The target is a bacterial cytidine deaminase, with this sequence: MNNAFVDIQKSWDLACSARKNSYSPYSRFAVGAALTLRTGGTVTGCNVENASYGGTVCAERTAVFAAVAQGYRDFEHLVVVTETTPASPPCAFCLGVLAEFCPPDFPIYLANLKGIEKSFTLGELLPHPFQLAKNSTLL

The starting binder is a nanobody, numbered sequentially along its chain: QVQLQESGGGLVQAGGSLRLSCAASGSLKNVRFMTWYRQAPGKQREWVATMDNKGETKYASSVEGRFTLSRDNAKNTVYLQMNSLKPEDTAVYYCNLFKRHDAYWGQGTQVTVSS

In silico complex, binder last:
């Protein structure tokens, strides 16, 4: 059995657990995410809402930010757990952040509490991501 | 588009065996993985076992050594052989097939293990 396949099922379990820690008093829409590292292991996230809404951070981004803060930049797949049927895809901000670290063939699994319901690649969800020109400087 | 029907659930005493079946309305050839989940009353659904498209199987630690996945491609059916059943295995068991971008689910079959 492919180790990545077993990791997807474990990621679903971890994303479900992380979802329980959601801070979502305004929307009541709890989301969990599990981001699997190329080196093995998993970093989780959950949504953390803000009263003005603009400071809200989605589960996918909390997972990416936590992973990068721990020194990881290479990822194998993402599982996102919502309670909706059908399962919800990442928002545009989350897709844009994933595109900073992940290639177009990066697998994203959309799940709910019943299990994994859909899969896409990052490129299928965000085919033309914003990129700075080669000669651009950020400073 | 793919329909699944589970069968083979029922009441069994602890230590007994059951064989669950999951019949698909179409070919298993293009299925990426075939999975059983279970859900006990008041608990979250949990992963039980998965078979990939090459026939390789993996199991949750709680059932490894007791449960066995198999398939019959001619009948488009996946089986879960459950041996040495415990009261903790009491749950509704759901079959799942993952094909292309989508998962397909059965309605579930009840397994009840009495002490």

All structures and binding effects here are model predictions, and experiments might show otherwise.

The first candidate substitutes F to L at position 98 in CDR3, where the ring lies against target strand residues I116 to S119. Its predicted affinity is much higher than that of the starting binder, and it becomes the parent sequence. L98 contacts target Y109, K118 and S119. Binder T35 and Y37 gain hydrogen bonds to target Q9 and the I116 backbone, respectively, while contacts with target M1 disappear. The smaller hydrophobic side chain probably lets the surrounding surface settle closer.

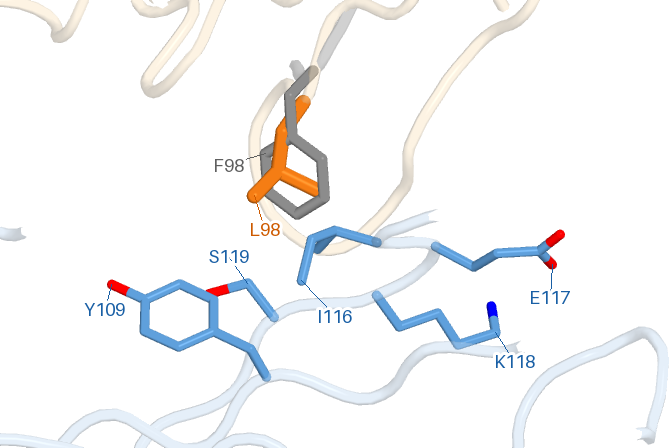
F to L at position 98 beside target Y109 and I116 to S119, with the old side chain gray, the new one orange and target residues blue. Only one of the repeated predictions is pictured each time, with dashes for its possible hydrogen bonds; the description keeps to bonds found in a majority of the models.

The next substitution is T to L at position 35 in CDR1, where threonine hydrogen-bonds to Q9 on a target helix. With it, predicted affinity falls sharply. L35 touches target F5 instead, and binder Y37 and Q44 lose their hydrogen bonds to the target's I116 backbone and K20. Leucine has no hydroxyl to offer target Q9, which likely unsettles the neighboring contacts.

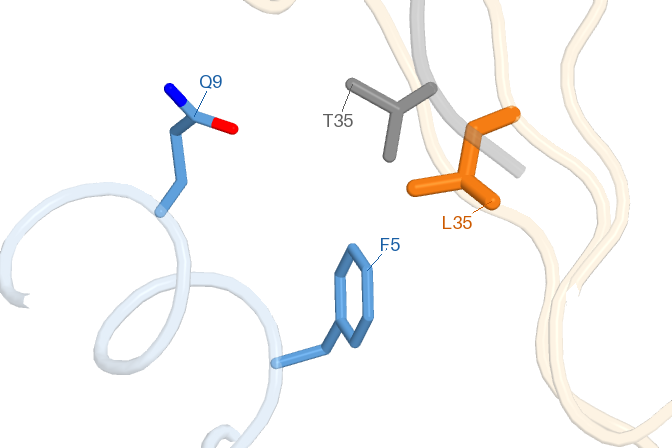
T to L at position 35, with target F5 and Q9.

T to A at position 35 replaces the same partner of target Q9. Swapped into the parent sequence, it greatly impairs modelled binding. A35 only grazes target Q9, and the same neighboring bonds vanish. Since both a larger and a smaller nonpolar residue fare poorly, the hydroxyl appears important.

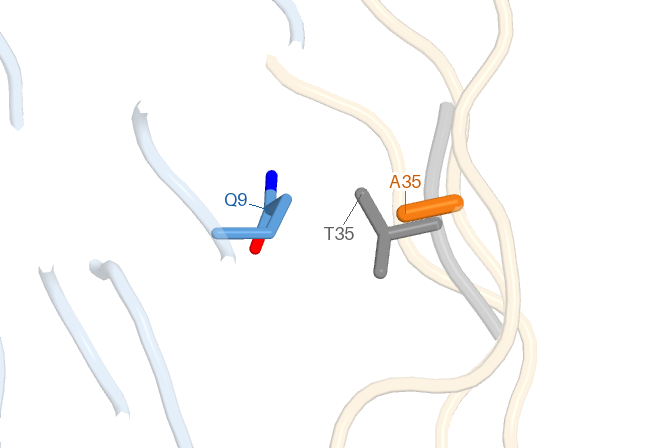
T to A at position 35, with target Q9.

Another candidate pairs E to D at position 56 in CDR2, which touches target F5, with L to T at position 98, which contacts target Y109, K118 and S119. Its predicted affinity is far below the parent's. No reliable binding arrangement emerges. Reduced hydrophobic contact at position 98 is a plausible cause, but the two effects cannot be separated.

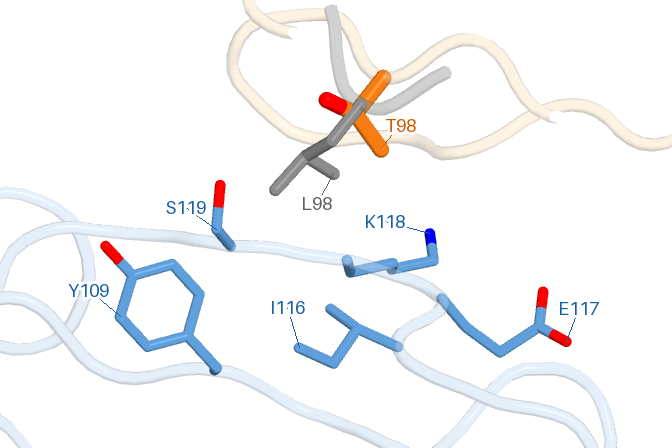
L to T at position 98, with target Y109 and I116 to S119.

With T to Y at position 35, again replacing the hydrogen-bond partner of target Q9, computed affinity drops steeply. The binder cannot be placed with confidence. Tyrosine keeps a hydroxyl but carries it on a long ring, suggesting that this site needs a side chain that is small as well as polar.

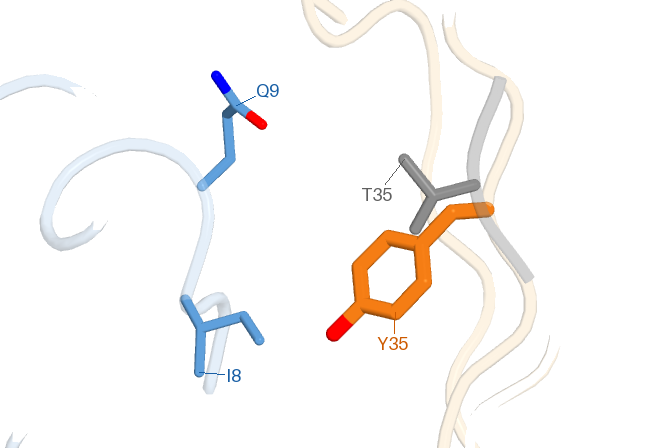
T to Y at position 35, with target I8 and Q9.

D to N at position 52 alters a CDR2 residue resting against target F5. It boosts predicted binding, and the candidate becomes the parent sequence. N52 touches the same ring. A neutral amide may suit that nonpolar neighbor better than a charge, although the contacts themselves do not explain the gain.

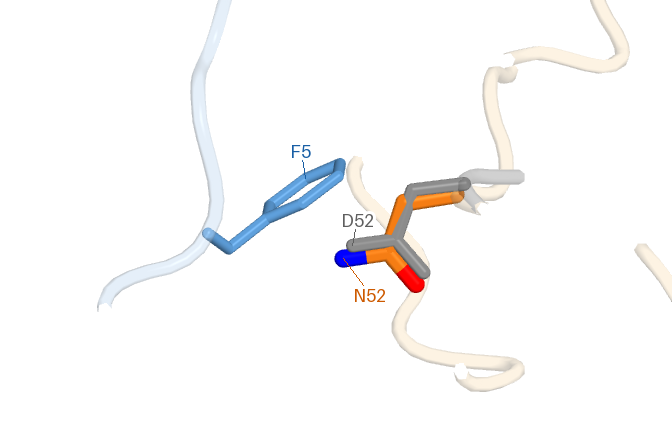
D to N at position 52, with target F5.

A to Y at position 103 changes a CDR3 residue that touches target E117 and pairs with it backbone to backbone. The variant's expected affinity is much lower than the parent's. Its placement on the target is uncertain, perhaps because a bulky ring prevents the close approach that backbone pairing requires.

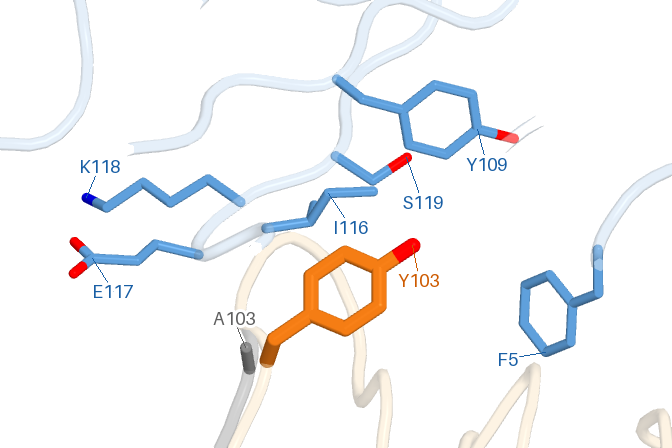
A to Y at position 103, with target F5, Y109 and I116 to S119.

L to P at position 98 replaces the leucine that sits against target Y109, K118 and S119. Predicted affinity falls substantially. No dependable complex is obtained. Proline lacks leucine's reach and a backbone NH, so it may both lose packing and distort CDR3.

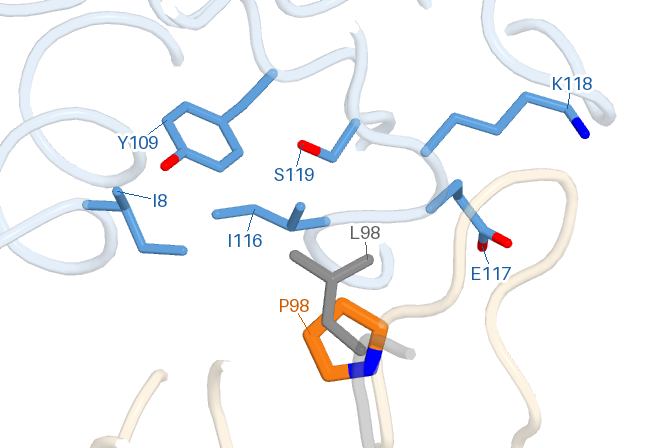
L to P at position 98, overlaid on the parent's pose, with target I8, Y109 and I116 to S119.

The next candidate carries T to Y at position 50, a CDR2 residue touching target Q9. This leaves modelled binding about the same, and the parent sequence stays. Y50 contacts target F5, D7 and Q9 and hydrogen-bonds to D7 and the I8 backbone, but binder F33 loses its contact with target F5. The gains and the loss may offset each other.

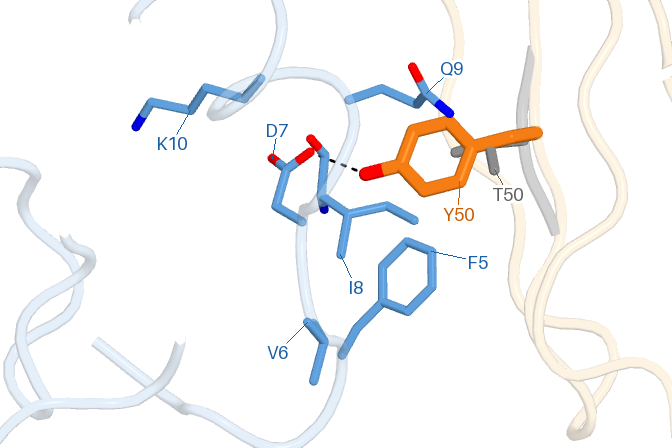
T to Y at position 50, with target F5 to K10.

Two CDR1 substitutions follow together: F to Y at position 33, which lies against target F5, I8 and Y109, and M to S at position 34, which has no persistent target contact. Predicted affinity is higher than the parent's, and both are carried forward. Y33 keeps the contact with target I8 and hydrogen-bonds to the target's V6 backbone, while S34 also makes no lasting contact. The new bond could explain the gain, but an indirect effect of S34 cannot be excluded.

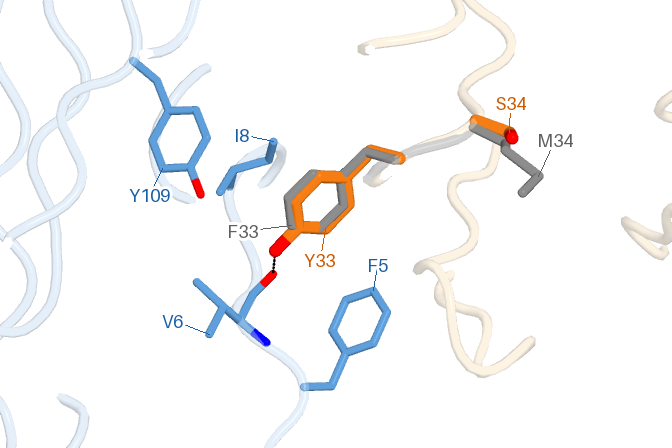
F to Y at position 33 and M to S at position 34, with target F5, V6, I8 and Y109.

T to R at position 50, now touching target F5 and Q9, is combined with L to D at position 98, beside target Y109, K118 and S119. Computed affinity drops sharply. The binder has no well-defined placement. Burying either new charge could be costly, and neither can be singled out.

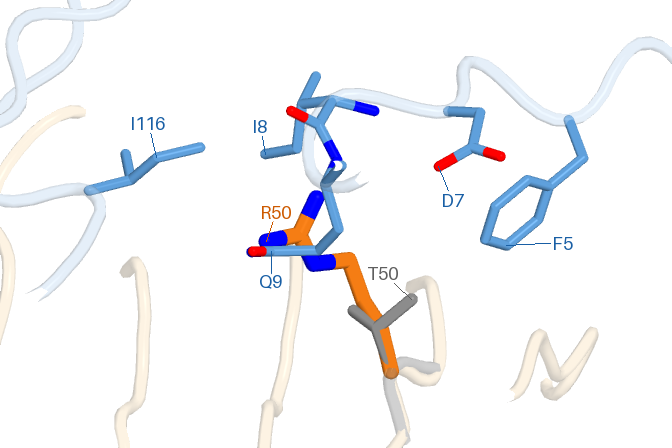
T to R at position 50, overlaid on the parent's pose, with target F5, D7, I8, Q9 and I116.

E to Y at position 56 changes a residue resting on target F5. It has little effect on predicted binding and is not retained. Y56 touches the same residue, so the ring apparently adds little to what glutamate provides.

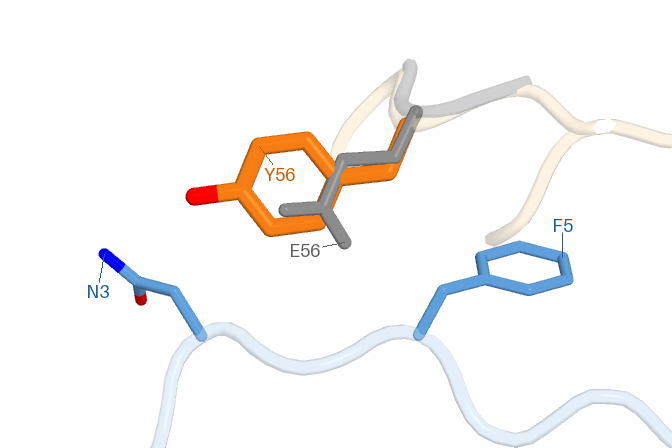
E to Y at position 56, with target N3 and F5.

N to D at position 52 restores the original residue beside target F5. Expected affinity is about the same as the parent's, so N52 stays. D52 keeps the contact, and binder K54 gains a hydrogen bond to the target's N3 backbone. That bond may compensate, or asparagine's earlier advantage may depend on the surrounding sequence.

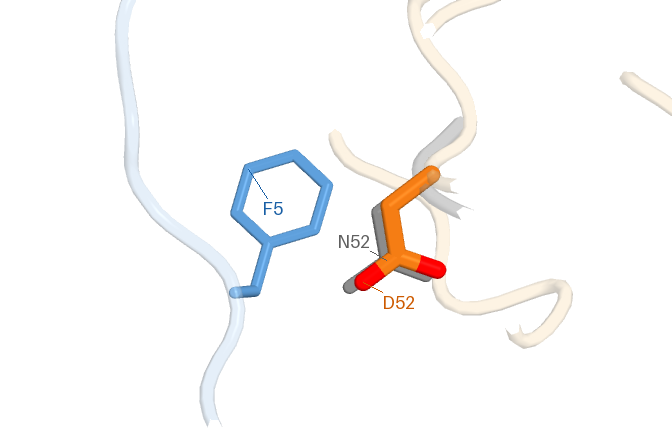
N to D at position 52, with target F5.

Another CDR3 candidate joins L to K at position 98, against target Y109, K118 and S119, with R to S at position 100, which only brushes target S119. Predicted affinity falls greatly. No trustworthy arrangement is found. A positive charge near target K118 is a likely liability, though the loss of binder R100 may contribute.

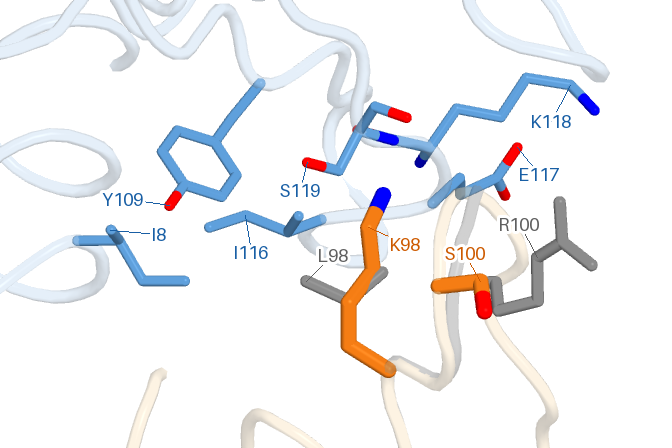
L to K at position 98 and R to S at position 100, overlaid on the parent's pose, with target I8, Y109 and I116 to S119.

Y to W at position 33 replaces the residue that bonds to the target's V6 backbone and touches target I8. It severely impairs modelled binding. W33 contacts target F5, I8 and Y109 but lacks that bond, and binder T35 and W47 lose contact with target Q9 and W12, respectively. The larger ring probably pushes the binder away from the helix.

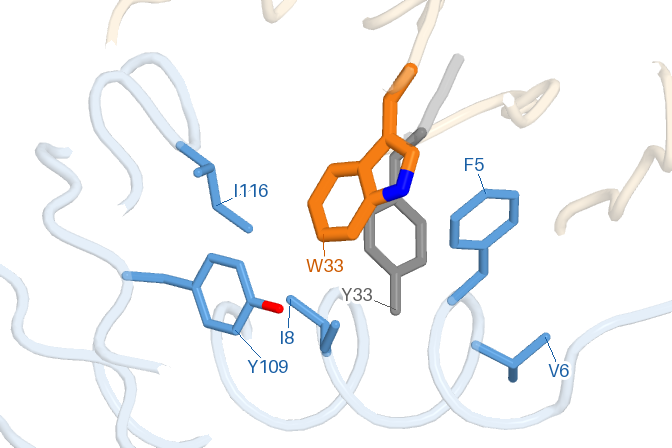
Y to W at position 33, with target F5, V6, I8, Y109 and I116.

The best design carries Y33, S34, N52 and L98. It has a confidently modelled interface and is predicted to bind far better than the starting nanobody: QVQLQESGGGLVQAGGSLRLSCAASGSLKNVRYSTWYRQAPGKQREWVATMNNKGETKYASSVEGRFTLSRDNAKNTVYLQMNSLKPEDTAVYYCNLLKRHDAYWGQGTQVTVSS

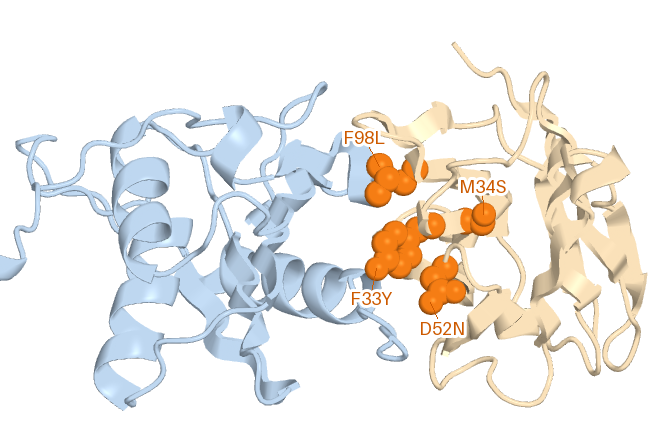
The final complex, with the target pale blue, the binder pale orange and side chains that differ from the start as orange spheres.

The predictions favor a binder that engages both the target's N-terminal loop and helix and its strand from G115 to F120. Along the strand, they favor hydrophobic, medium-sized L98, backbone pairing through H101 and small A103, and a salt bridge from D102 to target K118. At the helix, small polar T35 bonds to target Q9, supported by framework Y37 and W47. Y33 bonds to the target's V6 backbone, although its benefit is seen only together with S34. Binder positions 50, 52 and 56, around target F5, are more tolerant.

The predictions disfavor nonpolar or bulky residues at binder position 35, tryptophan at 33, tyrosine at 103, and phenylalanine or proline at 98. Polar or charged residues at 98 also look unfavorable, though each appears only alongside another substitution.